User: The target is a DUF2164 domain-containing protein from Pseudomonadaceae.

Target sequence: MNSAPLIDYKEQRIQQLVDHLDTRLHTTQVMAELLLDFAALRDGADYPYLSRYREGALMDAMVHLSRNNYEDFCKLAELAQLPGK

Starting minibinder: MEELLNLVARNLRRVGDGEAEEPEDLRPDLEEIARRLIALGFDEDARRVLDAIEEVDEYVDNGNRSARVFFLYIGADLQRAAVDLIRERRRRQQ

The predicted pose of the binder on its target:
Amino acid sequence: MNSAPLIDYKEQRIQQLVDHLDTRLHTTQVMAELLLDFAALRDGADYPYLSRYREGALMDAMVHLSRNNYEDFCKLAELAQLPGK
Amino acid sequence: MEELLNLVARNLRRVGDGEAEEPEDLRPDLEEIARRLIALGFDEDARRVLDAIEEVDEYVDNGNRSARVFFLYIGADLQRAAVDLIRERRRRQQ
Repeated sequence: MNSAPLIDYKEQRIQQLVDHLDTRLHTTQVMAELLLDFAALRDGADYPYLSRYREGALMDAMVHLSRNNYEDFCKLAELAQLPGK
Repeated sequence: MEELLNLVARNLRRVGDGEAEEPEDLRPDLEEIARRLIALGFDEDARRVLDAIEEVDEYVDNGNRSARVFFLYIGADLQRAAVDLIRERRRRQQ
């Protein structure tokens, strides 16, 4: 079936961005929690070892996800006409 | 609702544009955001913000050298709240 023109396109684009953000924000939040927990627990006695190499790789992945999330959020904010930007 | 969206957007800019230098600088606004989210019935979003405030406390107490992880965490929580607020605003405008 054909897509309705302008209104459906904008609404469809907004929903796509929301869906992408829902998934990637969840992933980013979990990774951030792990890295923060790891930092706090590293000073404790009972913490499983996580190598500096693996910790760095997780940090790099989180930085990439966060950049993508922010870019998509900026697009969403423009389409949804958020104030202040 | 618009005042809360403004407050959330302001703090996303502080985090995303590097205007906040210390996690502690965000605390007053994060507390107000959480309070307003609860008042509007966004309990899960408020919980995430309150958890982020707890991470500020842990970061300050532990002297953690990576403020970047904290700011990425706060940014994700604020983005989630903004998405949920945008959904509600659109629902009310129908």

Advisor: All structures and binding effects discussed here are computed predictions, not experimental measurements.

User: Tell me whether the binder's R13Y variant gains or loses affinity for the target.

Advisor: It gains a great deal of predicted affinity. In the binder's first helix, R13 rests against the target's K85. Tyrosine keeps that contact, adds the target's Y70 and G84, and hydrogen-bonds to the backbone of P83, while binder L12 also reaches Y70. The ring probably helps by spanning the target's helix and the loop beyond it. This variant becomes the template, the design on which the next swap is made.

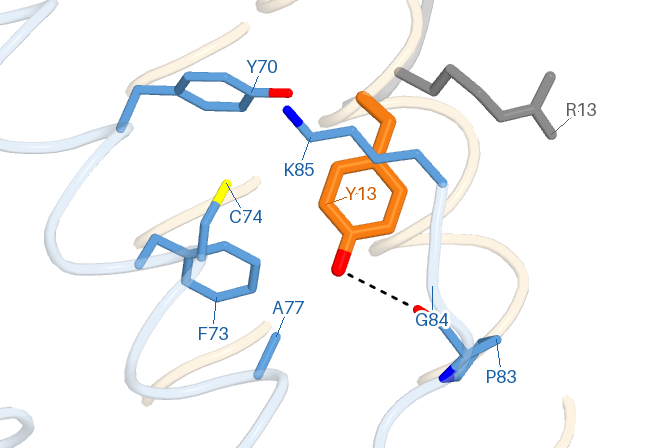
R13Y near target Y70 and P83 to K85, with the old side chain gray, the new one orange and target residues blue. Dashes in these pictures mark polar contacts in a single prediction; the text follows the consensus of the predictions, so the two can differ.

User: Any binding penalty from R87Y?

Advisor: Yes, a penalty is predicted. R87, in the binder's fourth helix, touches target V18 and forms a salt bridge with D22. Tyrosine trades both for packing and a hydrogen bond with target Q15, apparently a poor substitute for the charge pair. The template keeps R87.

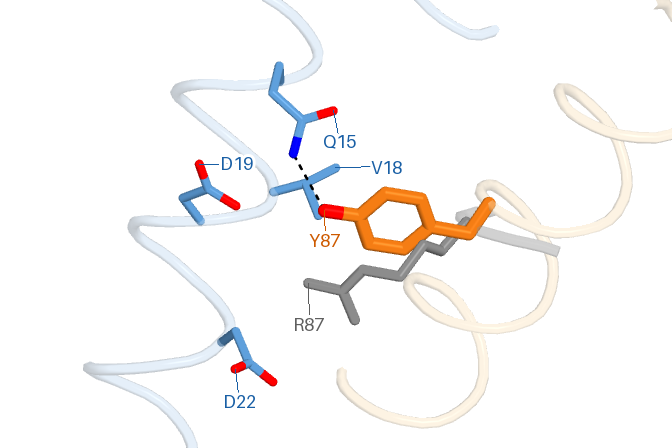
R87Y with target Q15, V18, D19 and D22.

User: Does L12I confer improved recognition of the target?

Advisor: Yes, modelled recognition improves. Both side chains sit against target Y70 and F73 from the first helix, but with isoleucine, binder Y13 also meets target F73 and binder L72 meets target V63. Branching closer to the backbone may let the surrounding residues fit more snugly. I12 joins the template.

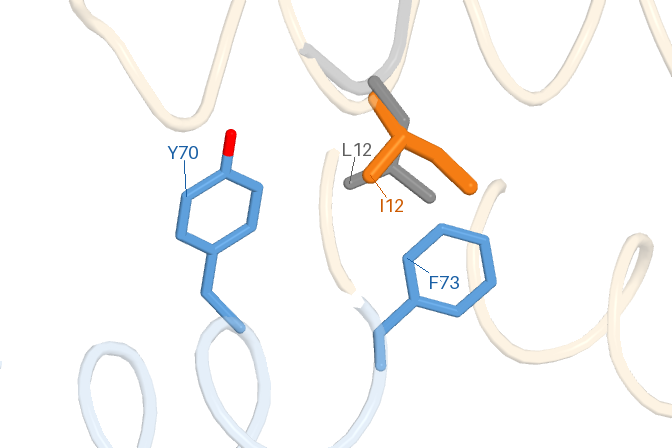
L12I beside target Y70 and F73.

User: I'm thinking about R90M for the binder. Worth it?

Advisor: Not for binding; little change is expected. Near the end of the fourth helix, methionine keeps arginine's contact with target I14 but loses the salt bridge to E11. That charge pair seems dispensable, though small shifts elsewhere may compensate. R90 stays.

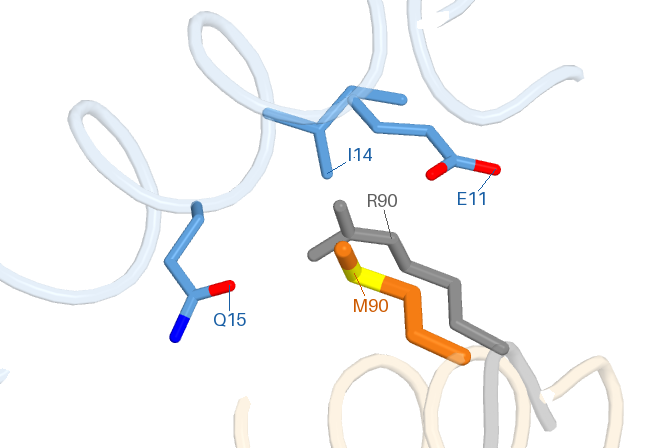
R90M with target E11, I14 and Q15.

User: Predict the consequence of Y13F for target engagement.

Advisor: Probably no change in predicted engagement. Phenylalanine loses the hydrogen bond to the backbone of target P83 while still covering Y70, F73, G84 and K85. This suggests that the ring, more than the hydroxyl, accounts for tyrosine's advantage over arginine. The template retains Y13.

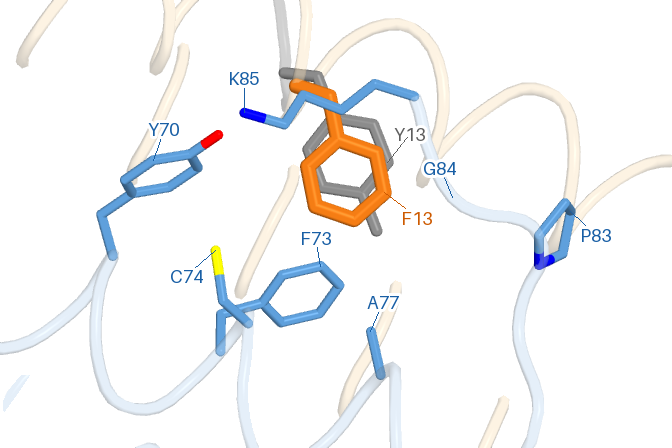
Y13F among target Y70, F73 and P83 to K85.

User: Label the Q79F variant as gain, loss, or neutral with respect to binding.

Advisor: A predicted loss. Q79, midway along the binder's fourth helix, lies against target L25, N69 and F73. Phenylalanine keeps these and adds Y70, but binder R68 and I86 part from target V63 and A80, respectively. The rigid ring may shift how the helix sits, so Q79 remains.

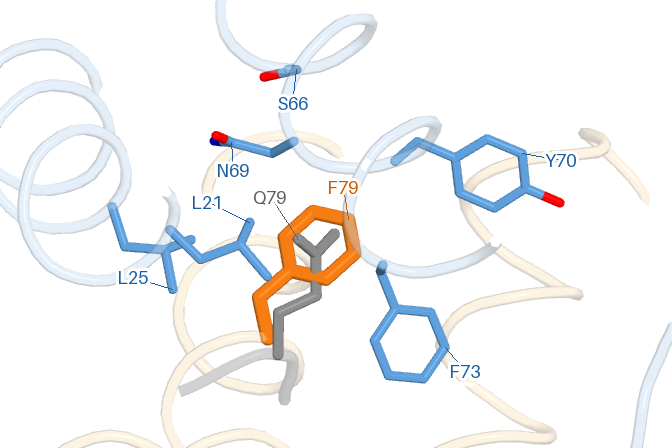
Q79F with target L25, N69, Y70 and F73.

User: Does the I12W variant gain or lose affinity?

Advisor: It loses predicted affinity by a wide margin. Tryptophan touches the same target residues as isoleucine, Y70 and F73, while binder Y13 loses its contact with F73. That alone hardly explains so large a drop, but the bulky indole may crowd this patch. The template keeps I12.

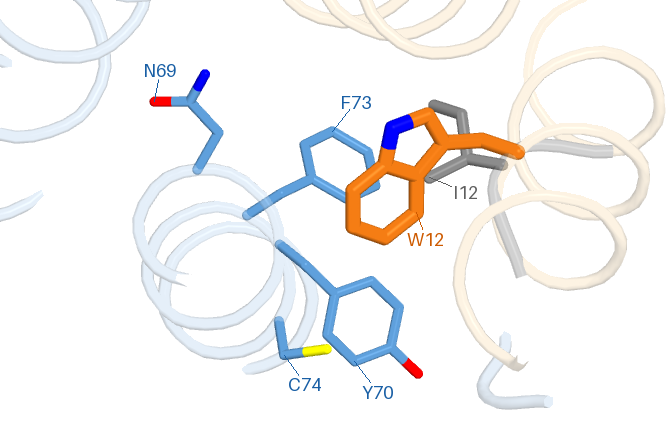
I12W near target N69, Y70, F73 and C74.

User: Is there a binding penalty from V83R?

Advisor: Yes, a large one is predicted. V83, in the binder's fourth helix, nestles against target V18 and L21. Arginine gains a salt bridge to target D22 but leaves L21, and binder R68 and L72 both lose target V63. A long, charged side chain seems ill suited to this small hydrophobic site. V83 stays.

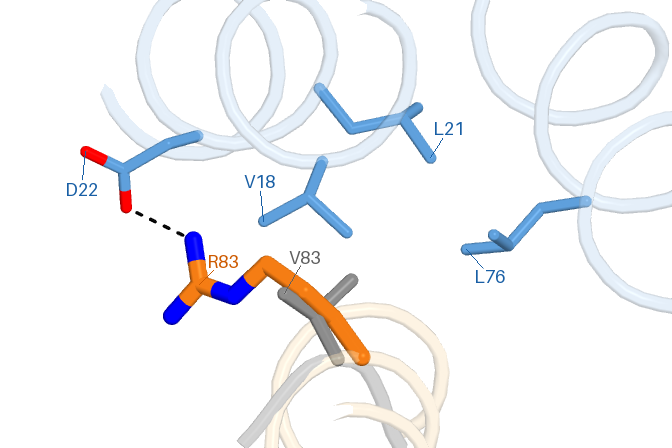
V83R with target V18, L21, D22 and L76.

User: Do N62H and D77I together improve recognition of the target?

Advisor: Yes, predicted recognition improves. Binder position 62, in the third helix, has no lasting target contact before or after. In the fourth helix, I77 replaces the aspartate's hydrogen bond to target Q29 with packing, while binder A76 gains target T28 and Q29, and binder Y73 gains target E33. Closer packing is a plausible cause, but neither swap is tested alone. Both enter the template.

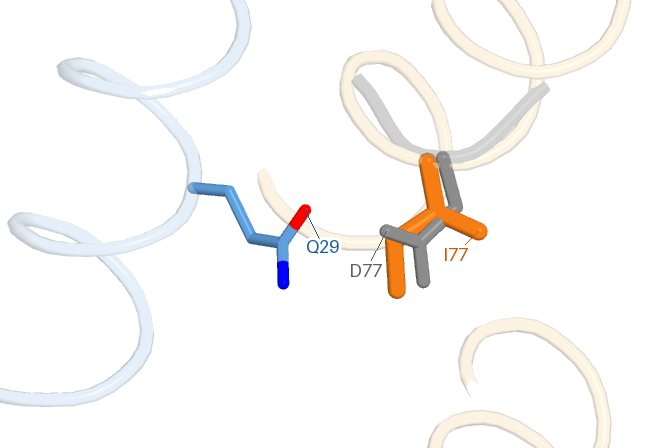
D77I beside target Q29.

User: What about Q79M? Worth it?

Advisor: Not for binding, which is expected to stay level. Methionine keeps glutamine's current contacts with target L25 and F73 and adds N69. Its flexible chain may fit where phenylalanine's ring is awkward. The template is unchanged.

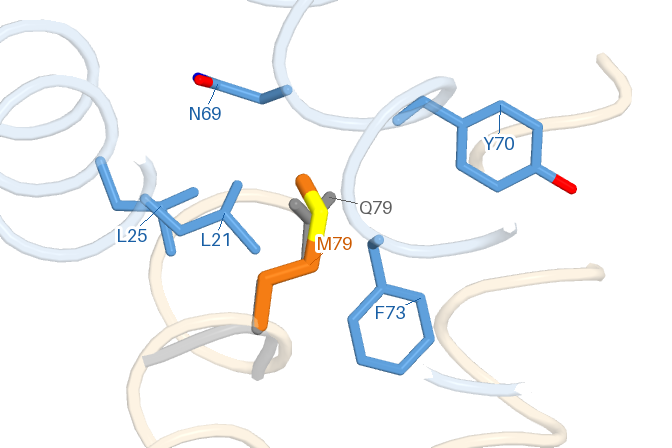
Q79M among target L25, N69 and F73.

User: Predict what R80K does to target engagement.

Advisor: Essentially no change is predicted. R80, in the binder's fourth helix, leans on target L25 and H26 and hydrogen-bonds to Q29. Lysine exchanges these for a salt bridge with target D22, and the gains and losses may roughly cancel. R80 remains.

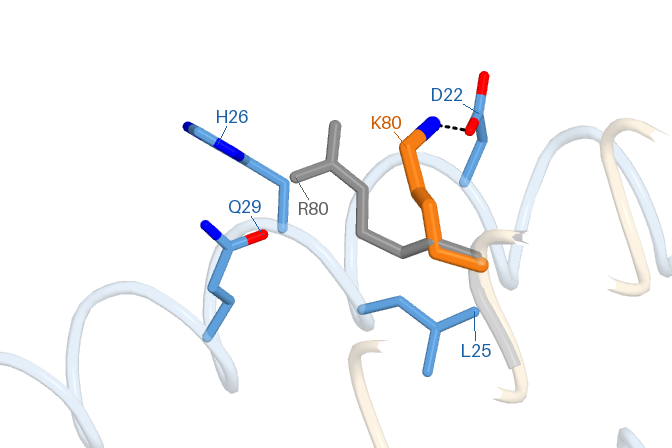
R80K with target D22, L25, H26 and Q29.

User: Label R68K as gain, loss, or neutral for binding.

Advisor: Neutral, by prediction. Early in the fourth helix, binder R68 touches target M59 and V63, whereas lysine reaches only M59. The extra contact appears to matter little, and the template keeps R68.

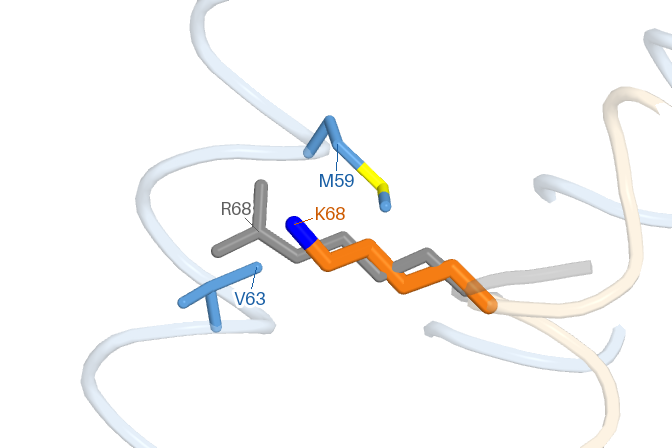
R68K near target M59 and V63.

User: Tell me whether L72W gains or loses affinity.

Advisor: Neither; computed affinity is about the same. L72, in the binder's fourth helix, meets target M62 and V63. Tryptophan adds M59 and S66, but binder V69 loses target M62, perhaps offsetting the wider coverage. L72 stays.

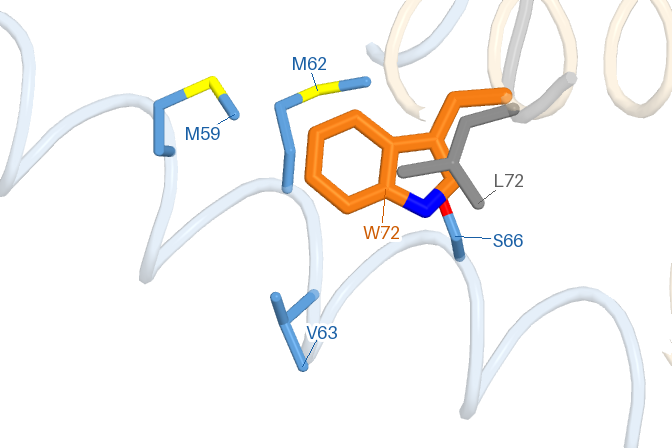
L72W with target M59, M62, V63 and S66.

User: Any binding penalty from L72E?

Advisor: None is predicted, and no bonus either. Glutamate keeps target M62, gives up V63 and hydrogen-bonds to S66. With leucine, tryptophan and glutamate faring alike, this position looks tolerant of both size and charge. The template stands.

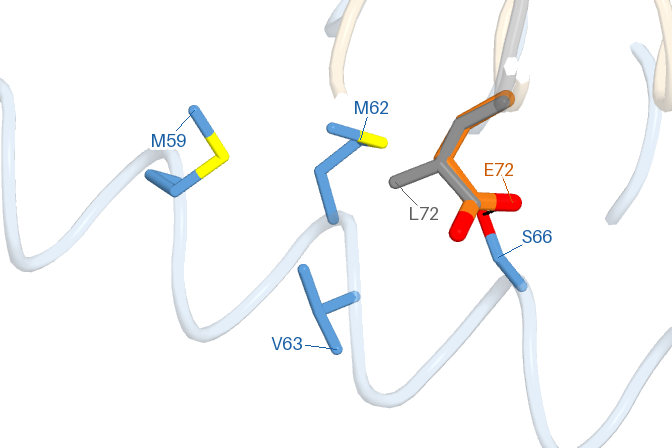
L72E beside target M62, V63 and S66.

User: Does R80L confer improved recognition?

Advisor: No; modelled recognition is largely unaffected. Leucine preserves the packing against target L25 and H26 without the hydrogen bond to Q29. Together with the lysine variant, this suggests that bond is not essential. R80 is retained.

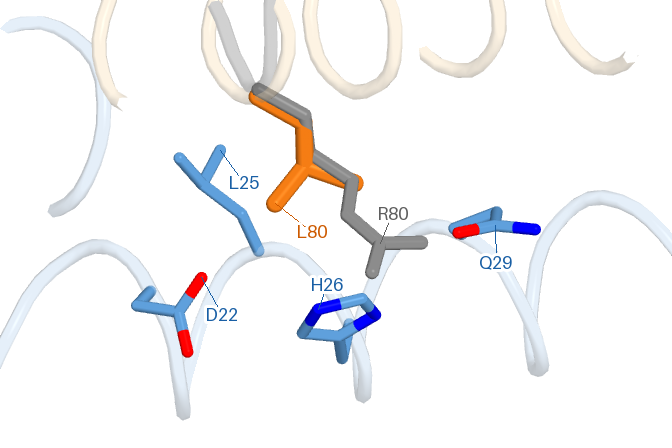
R80L near target L25, H26 and Q29.

User: I'm thinking about G16L with Y73N. Worth it?

Advisor: Not for binding; no real change is expected. In the binder's first helix, G16 only grazes target Y70, while leucine settles against it. In the fourth, Y73 spans target Q29, A32, E33 and L36, while asparagine keeps only A32. A gain could be masking a loss, or both swaps could be harmless. Neither is carried forward.

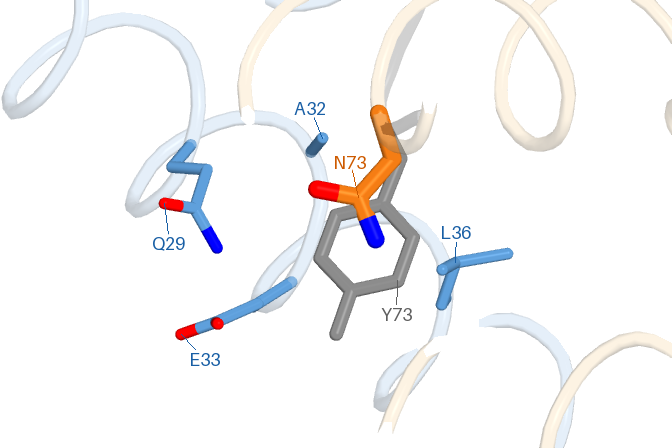
Y73N with target Q29, A32, E33 and L36.

User: Predict the consequence of N6V plus S66N for target engagement.

Advisor: Engagement is expected to stay about the same. Binder position 6, in the first helix, touches target P83 with either side chain. Position 66, in a binder loop, goes from no stable contact to just brushing target M59. The interface hardly changes, and the template takes neither swap.

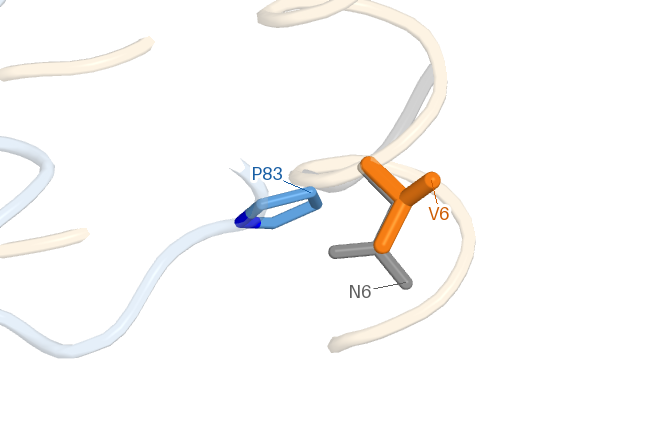
N6V beside target P83.

User: Which design is best overall, and what does this target want from a binder?

Advisor: The best is the template carrying L12I, R13Y, N62H and D77I, which is predicted to bind far better than the start, with a confidently modelled interface.

Its sequence: MEELLNLVARNIYRVGDGEAEEPEDLRPDLEEIARRLIALGFDEDARRVLDAIEEVDEYVDHGNRSARVFFLYIGAILQRAAVDLIRERRRRQQ

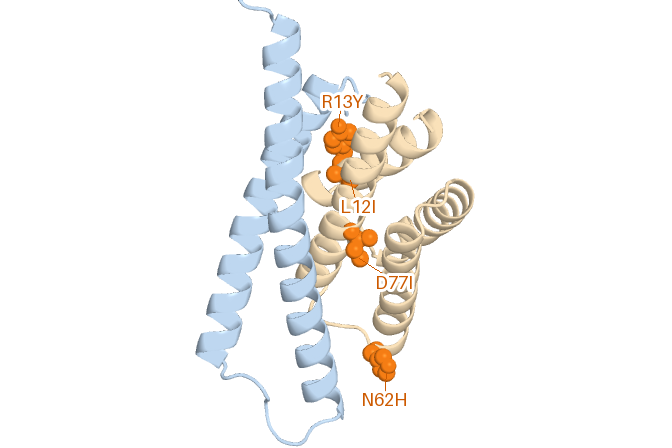
The whole final complex, with the target pale blue, the binder pale orange and side chains that differ from the start as orange spheres.

In the binder's first helix, the predictions favor an aromatic ring at 13, either tyrosine or phenylalanine, and a compact, branched hydrophobic residue at 12, preferably isoleucine. Together they cover the target's Y70 and F73, with the ring extending to the loop at G84 and K85.

Along the fourth helix, they favor a small hydrophobic side chain at 83 against target V18 and L21, arginine at 87 to pair with target D22, and a flexible glutamine or methionine at 79. Isoleucine at 77, facing target Q29, is supported only in combination with binder H62. Binder positions 68, 72, 80 and 90 tolerate the swaps tried.

The predictions argue against tryptophan at 12, phenylalanine at 79, arginine at 83 and tyrosine at 87. Added bulk or a new salt bridge is no guarantee of a gain, and a side chain's fit to its site appears to matter more than how many target residues it touches.